# Substitutions in a nanobody against a plasmid maintenance system killer protein

The target is the plasmid maintenance system killer protein of Posidoniimonas corsicana.

Target sequence: MEVRHVDSDLEDAERNPEYRGALDRKRLRDFRKVMNVLRQVSNETELLRFRSLNYERLKGKRKHEHSVRTNKQWRLIFEIEKRGGPNNNVLVIKGIEDYH

Starting nanobody, numbered sequentially along the chain: EVQLVESGGGLVEAGGSLRLSCVASGLTLGSSESAWFRQVPGQEREFVSHIRRGDDYTYYADSVKGRFTISRDNAKNAMYLQMNELKPDDTAVYYCAARRPGVGFLLRSPGGAFWGQGTQVTVSS

Folding the sequences together gives this model.
């Protein structure tokens, strides 16, 4: 899917080979693997095939938000922007948060 | 010492407009990830809008998209939130927040962010 980052630090972490920021090497690798999957799927429902991602839609006031796990502690939060036509949606990456 | 000071809150009738300002000292907003959040007592702080450093890409929560506009004036070291078509559900304390580059990646977390004291916005029906 097409991806847009809200946070410049996360965009830098995904795309900059010279990244120097908050994610250590192991966390960076985990994050980039998840981002690769997000970019390869045609739509968000395909994420259900990746059981380790634990894809879910959040509840209540956050029902417009979606999450996948990057590791045991953190989850990536994104929204889906409809662009018209099937498989034209955009993943809007909002950030990473502690899974509690 | 970093300080963020919000202003421009107040009481307004539904359908009205307000413009919030956030002036920073000790931190350059043009080099920072900057955002507005809001909070209703008894609820978690809610994301409203974000403006990226560098390319000034703007992002909005669905609840405010098309009604609110975030902007930044680097010469004044200030950021603004123009709020149009206000609804009673927009009633909250509004906070500006900023982070230095590379400090954090948690948009929804206050970790690594500097916060203002907040400004009350009340929208009457």
């Amino acid at each position: 899917m097409e991806v847009r980052h809200v946070d410049s630090d996360l965009e830098d972490a995904e795309r900059n080979p010279e990244y120097r920021g908050a994610l250590d090497r192991k966390r960076l690798r985990d994050f980039r693997k998840v981002m690769n999957v997000l970019r390869q799927v045609s739509n968000e429902t395909e994420l259900l095939r990746f059981r380790s991602l634990n894809y879910e839609r959040l509840k209540g006031k956050r029902k417009h938000e979606h999450s996948v796990r990057t590791n045991k502690q953190w989850r990536l939060i994104f929204e889906i922007e409809k662009r018209g036509g099937p498989n034209n949606n955009v993943l809007v990456i909002k950030g990473i948060e502690d899974y509690h | 010492e970093v300080q963020l000071v919000e202003s421009g809150g107040g009481l307004v009738e539904a359908g009205g407009s307000l413009r919030l300002s956030c002036v920073a000292s000790g931190l350059t907003l043009g080099s920072s990830e900057s955002a507005w959040f809001r909070q209703v007592p008894g609820q978690e702080r809610e994301f409203v809008s974000h403006i990226r450093r560098g390319d000034d890409y703007t992002y909005y929560a669905d609840s405010v998209k098309g009604r609110f506009t975030i902007s930044r004036d680097n010469a004044k070291n200030a950021m603004y939130l123009q709020m149009n078509e206000l609804k009673p559900d927009d009633t909250a304390v509004y906070y500006c927040a900023a982070r230095r580059p590379g400090v954090g990646f948690l948009l929804r977390s206050p970790g690594g962010a500097f916060w203002g004291q907040g400004t009350q916005v009340t929208v009457s029906s």

Every structure and outcome here is a computed prediction, with nothing measured in a laboratory.

## Y57V+R99Y+V103N

Would Y57V+R99Y+V103N be worth keeping? No, predicted binding declines. In the starting nanobody, Y57 in CDR2 rests against target R4 and V6, while in CDR3, R99 forms salt bridges with target D7 and D9 and V103 only grazes the surface. The variant cannot be placed with confidence, and no single substitution can be blamed. The starting design remains the parent sequence.

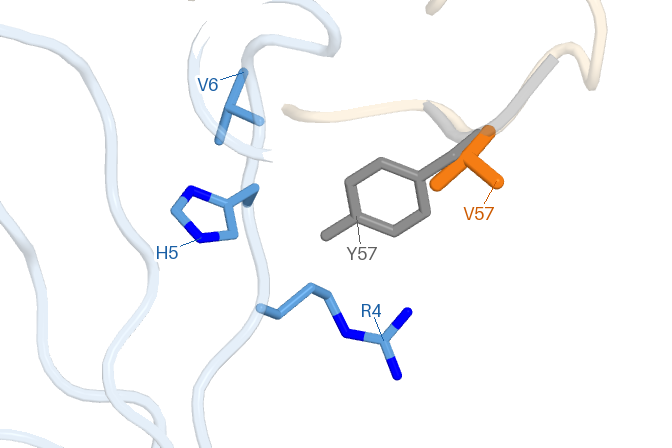
Y57V is overlaid on the parent pose near target R4, H5 and V6, with the old side chain gray, the new one orange and target residues blue. Dashes in these pictures mark polar contacts in a single prediction; the discussion ignores those that don't recur across predictions.

## L106N+R108N+S109K

Does L106N+R108N+S109K in CDR3 weaken or strengthen binding? It strengthens predicted binding. L106 lies against target I96, and R108 pairs with target E97 but also presses against the positive target R62. Both asparagines make only light contact, and position 109 has no steady partner before or after. Nanobody L107 gains a backbone hydrogen bond with target K94. Relief of charge repulsion may contribute, though the effects are not separated. All three substitutions enter the parent sequence.

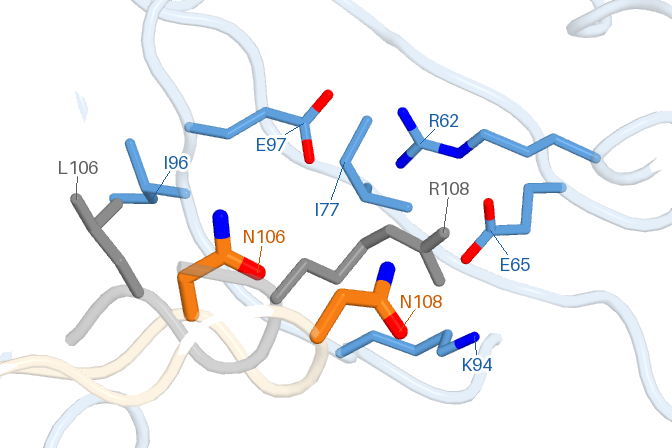
R108N and L106N are shown with target R62, E65, K94, I96 and E97.

## R53F+G104S

In the model, does R53F+G104S tighten or loosen the complex? It loosens it. R53 in CDR2 leans on target S8 and forms a salt bridge with target D9, which also accepts a hydrogen bond from the backbone of G104 in CDR3. The variant has no reliable placement. Phenylalanine cannot supply the lost charge, a plausible cause, although either substitution could be responsible. The pair is set aside.

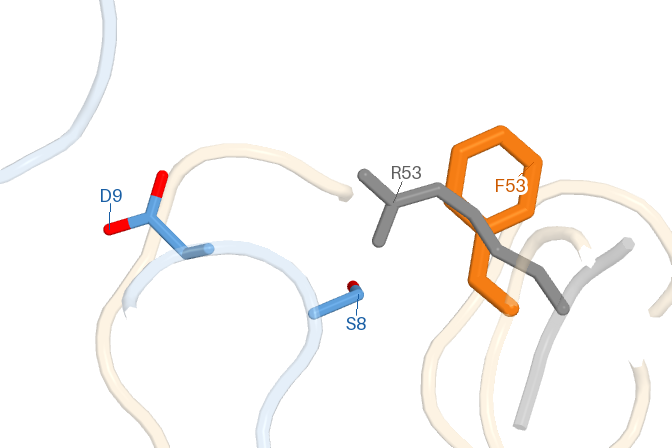
R53F is shown beside target S8 and D9.

## R53Y

Would R53Y alone be worth adopting? No, binding is predicted to decline, and the parent sequence keeps R53. Tyrosine can donate a hydrogen bond, but it cannot reproduce the salt bridge with target D9. Its actual contacts are uncertain, but the result suggests that this acidic spot prefers a positive partner.

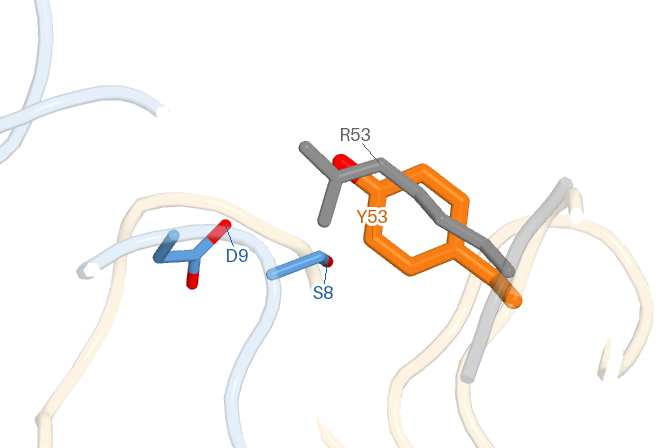
R53Y is shown beside target S8 and D9.

## Y59A

Is binding weaker or stronger with Y59A? It is predicted to be much weaker. Y59 in CDR2 covers target V6, V92 and K94 and hydrogen bonds to target E79. Alanine has neither the ring nor the hydroxyl for those jobs, which probably explains why no convincing complex emerges. Y59 stays.

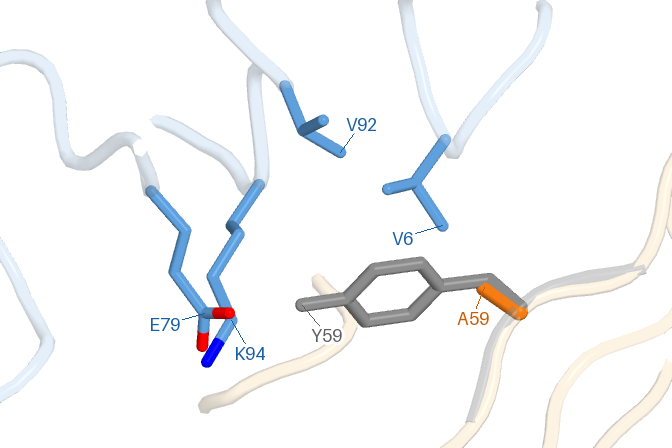
Y59A is overlaid on the parent pose near target V6, E79, V92 and K94.

## L107V

Does L107V tighten or loosen the modelled complex? It tightens it. Like leucine, valine at this CDR3 position sits against target V6 and K94 and shares a backbone hydrogen bond with the latter. Nearby, nanobody F105 gains packing against target I96. The unchanged contacts at 107 do not explain the gain, though valine's preference for an extended backbone may suit pairing with the target strand. V107 is carried forward.

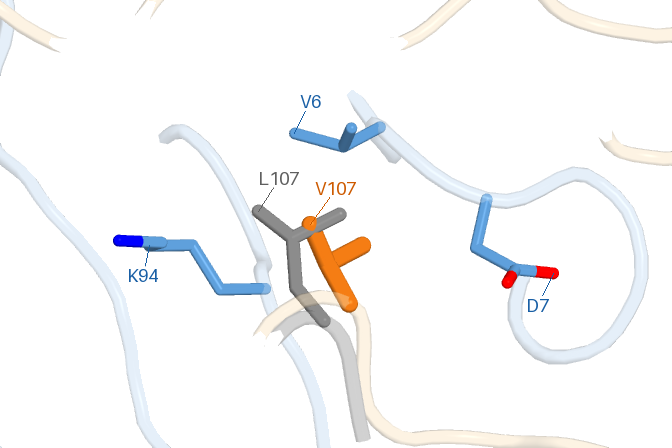
L107V is shown with target V6, D7 and K94.

## R99H

If R99H were adopted, would it earn its place? Yes, predicted binding improves greatly. Arginine's salt bridges with target D7 and D9 give way to a histidine hydrogen bond with D7. Nanobody H50 now also rests against target D7, while F105 loses packing with target L10 and I96. Giving up salt bridges looks costly, so the contacts alone hardly account for the gain; perhaps the shorter side chain fits this space better. H99 joins the parent sequence.

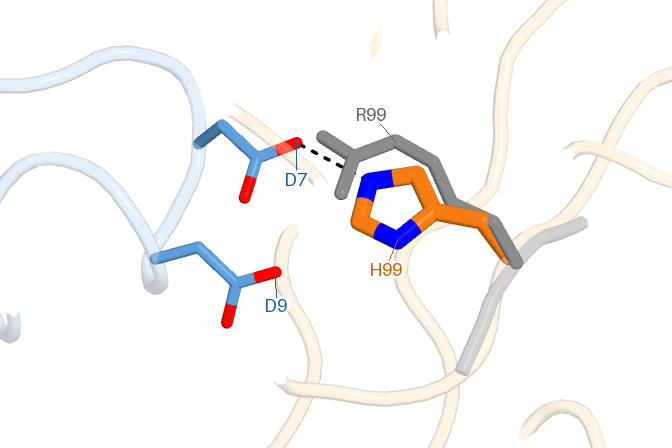
R99H is shown with target D7 and D9.

## V103A+G104S

Does V103A+G104S weaken or strengthen binding? It strengthens it in the prediction. Both CDR3 positions hydrogen bond to target D9 through their backbones, before and after, and nanobody F105 recovers its packing against target I96. The benefit may therefore lie in the shape of the loop, although neither substitution can claim it alone. Both are kept.

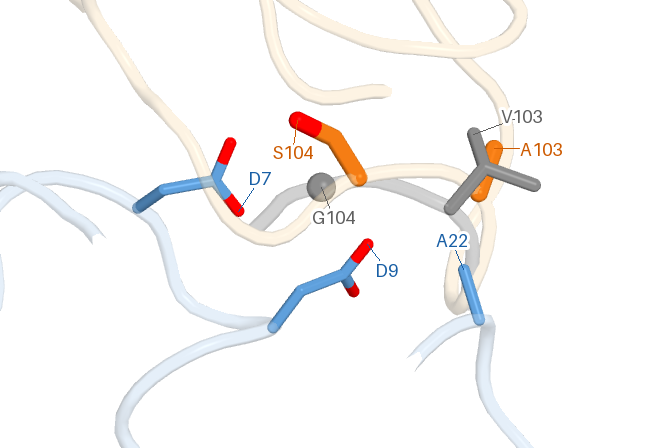
G104S and V103A are shown with target D7, D9 and A22.

## N106D

Is the computed complex tighter or looser with N106D? It is far looser. N106 in CDR3 only brushes the target strand from K94 to E97, yet with aspartate there is no trustworthy arrangement. The two side chains are nearly the same size, so the likely problem is negative charge near target E97. The parent sequence retains N106.

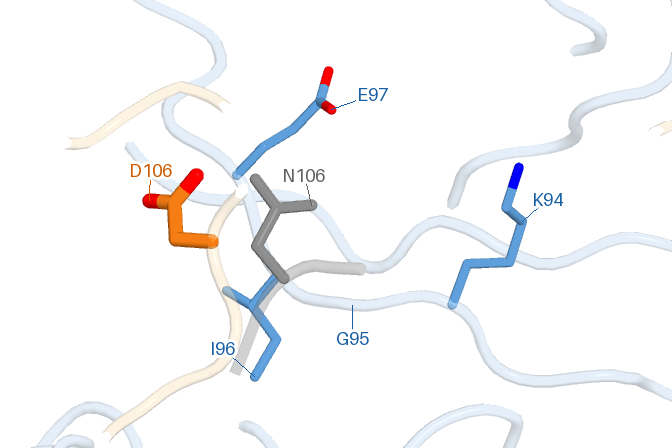
N106D is overlaid on the parent pose along target K94, G95, I96 and E97.

## H50N+Y57R+N106F

Would H50N+Y57R+N106F be worth keeping? No, predicted binding falls sharply. In CDR2, N50 keeps histidine's hydrogen bond to the backbone of target V6 but loses its packing against V6 and D7. R57 puts a positive charge beside target R4, where tyrosine lies in the parent.

F106 gains contact with target V6, D7 and K94 and a backbone hydrogen bond with target I96, but the nanobody shifts and its R52 loses a hydrogen bond to target S8. New contacts in one place apparently fail to offset disruption elsewhere, and the variant is dropped.

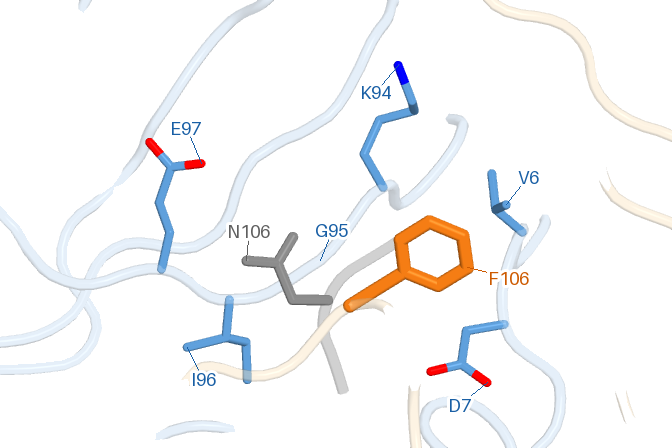
N106F is shown with target V6, D7, K94 and I96.

## R52Q+S104G+N108D

Does R52Q+S104G+N108D weaken or strengthen the interaction? It greatly weakens the predicted interaction, leaving the new contacts unresolved. In the parent, R52 in CDR2 hydrogen bonds to target H5 and S8 and forms a salt bridge with target E11, which glutamine cannot do. N108 hydrogen bonds to target E65 and K94, so aspartate might be repelled by E65. S104G restores a flexible glycine beside target D9. Any of these could contribute, and none is kept.

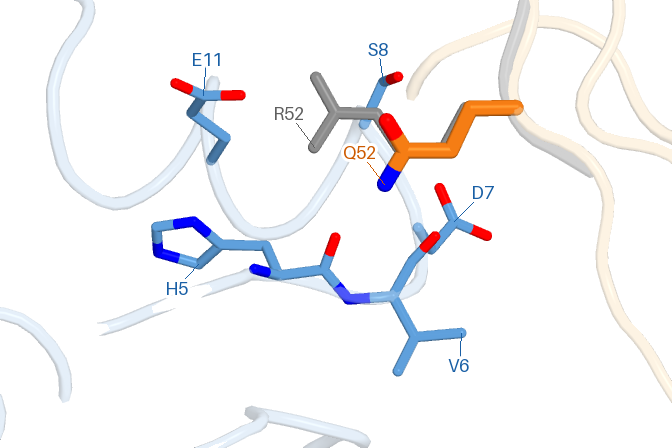
R52Q is overlaid on the parent pose near target H5, V6, S8 and E11.

## R53S+N106M

In the model, does R53S+N106M tighten or loosen the complex? It loosens it substantially. Serine cannot maintain the salt bridge from R53 to target D9, and methionine puts a longer, nonpolar chain where N106 skims target K94 to E97. No dependable geometry results. The outcome agrees with the other replacements of R53, but methionine may share the blame. The parent sequence stands.

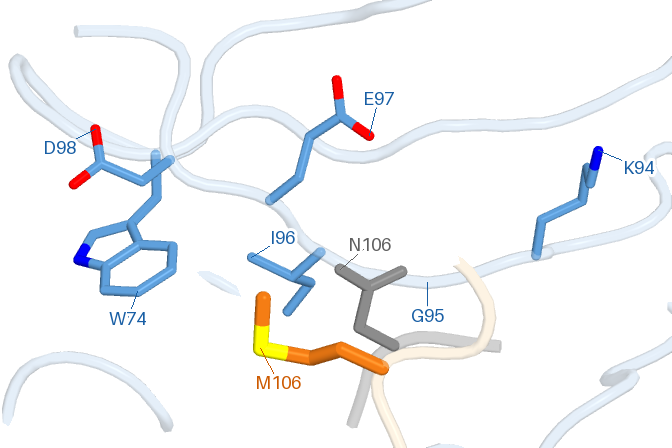
N106M is shown with target W74 and the stretch from K94 to D98.

## S104T

Is S104T a substitution to keep? No, predicted binding drops steeply. The backbone of S104 hydrogen bonds to target D9, whereas T104 makes only glancing contact with target D7 and D9. Farther away, framework Q43 loses its hydrogen bond to target K61, and nanobody D62 approaches the similarly charged target E79. Threonine's extra methyl group may disturb the loop enough to alter how the nanobody sits.

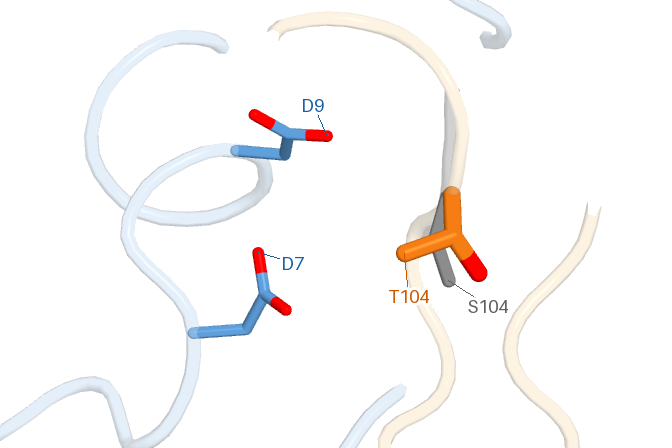
S104T is shown with target D7 and D9.

## S104K+N108R

Does S104K+N108R make binding weaker or stronger? Much weaker, according to the prediction. K104 loses the backbone hydrogen bond to target D9 and just reaches target A22. R108 trades hydrogen bonds with target E65 and K94 for contact with the positive target R62, and nanobody F105 loses packing against target I96. Both bulk at 104 and repulsion at 108 are plausible causes. Neither substitution is retained.

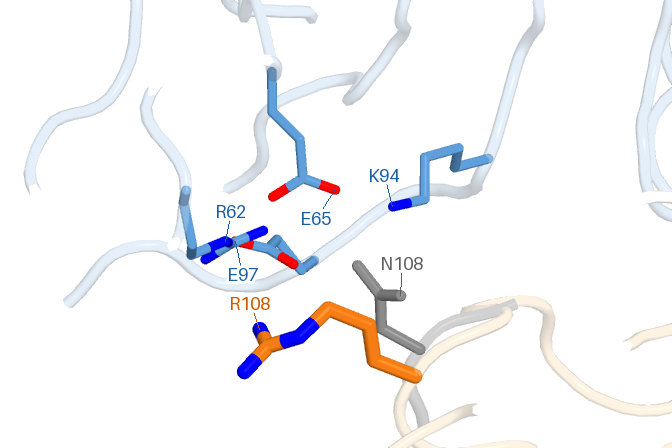
N108R is shown with target R62, E65, K94 and E97.

## Y59W+N108Y

Does Y59W+N108Y tighten or loosen the computed complex? It loosens it greatly. W59 still covers target V6, E79 and V92 but lacks tyrosine's hydrogen bond to E79. Y108 preserves the hydrogen bonds with target E65 and K94 and adds packing against both, while nanobody Q43 loses its bond to target K61. The missing hydroxyl at 59 or the added bulk at either site may be responsible. The parent sequence is unchanged.

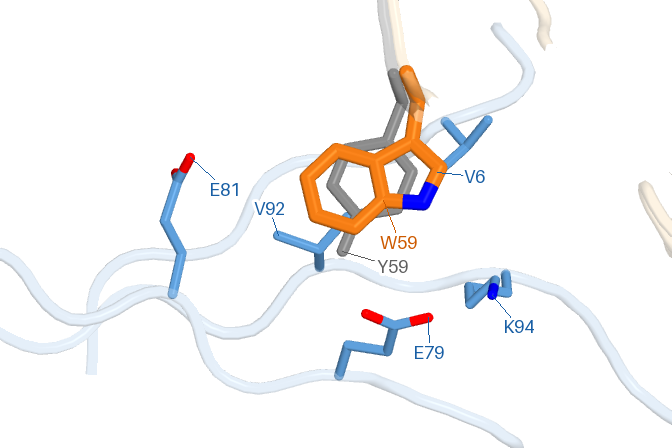
Y59W is shown with target V6, E79, V92 and K94.

## Y59L+F105S

Would adopting Y59L+F105S pay off? No, expected binding declines severely. L59 touches target V6 and K94 but gives up tyrosine's contacts with target E79 and V92. In CDR3, F105 spreads across target A22, L23, R27 and I96; serine keeps only the L23 contact and the backbone hydrogen bond with I96. Losing both rings probably leaves nonpolar surface poorly covered, though their shares are unknown. Both aromatic residues stay.

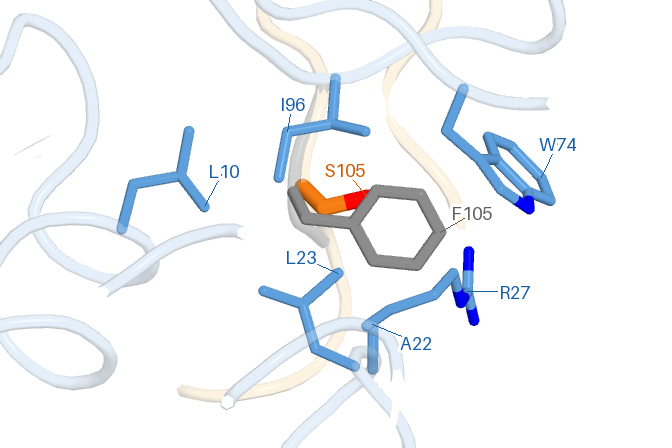
F105S is shown with target A22, L23, R27 and I96.

## S104K

Does S104K by itself weaken or strengthen binding? It weakens predicted binding greatly, even without N108R. This time the backbone hydrogen bond to target D9 survives, so its loss cannot be the whole explanation at this position. Nanobody F105 again loses packing with target I96. As with threonine, nanobody Q43 loses its bond to target K61 and D62 nears target E79, suggesting that a larger residue at 104 unsettles the wider interface. S104 remains.

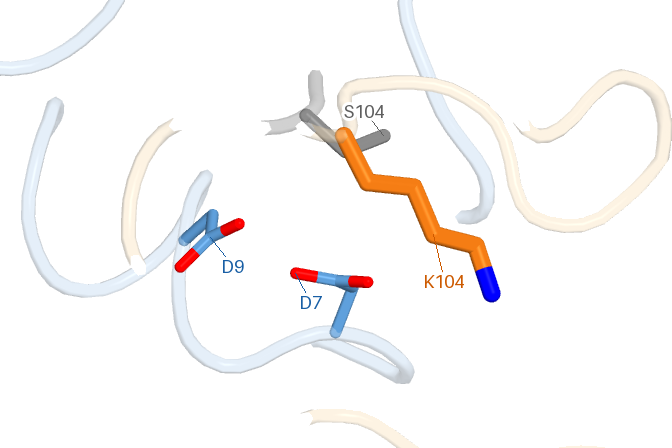
S104K is shown with target D7 and D9.

## What the target wants from a binder

The best design carries R99H+V103A+G104S+L106N+L107V+R108N+S109K. It has a confidently modelled interface and is predicted to bind far better than the starting nanobody.

Final sequence: EVQLVESGGGLVEAGGSLRLSCVASGLTLGSSESAWFRQVPGQEREFVSHIRRGDDYTYYADSVKGRFTISRDNAKNAMYLQMNELKPDDTAVYYCAAHRPGASFNVNKPGGAFWGQGTQVTVSS

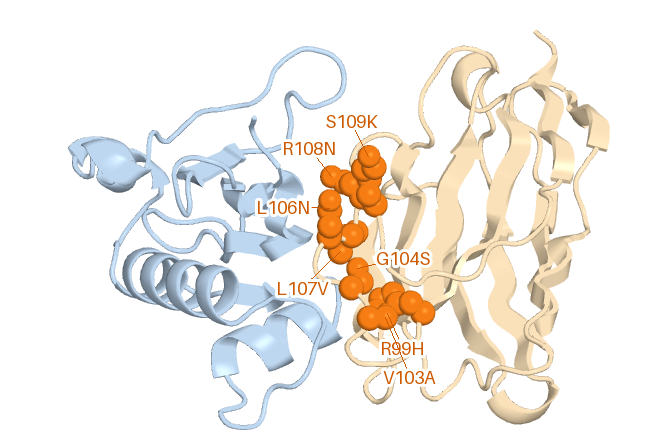
The whole final complex is shown with the target pale blue, the nanobody pale orange and the side chains that differ from the start as orange spheres.

The predictions favor a nanobody that holds both the target's H5 to E11 segment and its K94 to E97 strand. In CDR2, that means positive R52 and R53 opposite target E11 and D9, and a tyrosine at 59 to combine packing with a hydrogen bond to target E79. H50 and Y57 add packing, although they and R52 are changed only alongside other residues.

In CDR3, the predictions favor histidine over arginine at 99 and valine over leucine at 107. Combined substitutions also support small residues at 103 and 104, an aromatic ring at 105 and neutral, polar asparagines at 106 and 108. They argue against removing the charge at 53 or the tyrosine at 59, enlarging 104 beyond serine and placing an acid at 106. More tentatively, they discourage positive side chains beside target R4 and R62.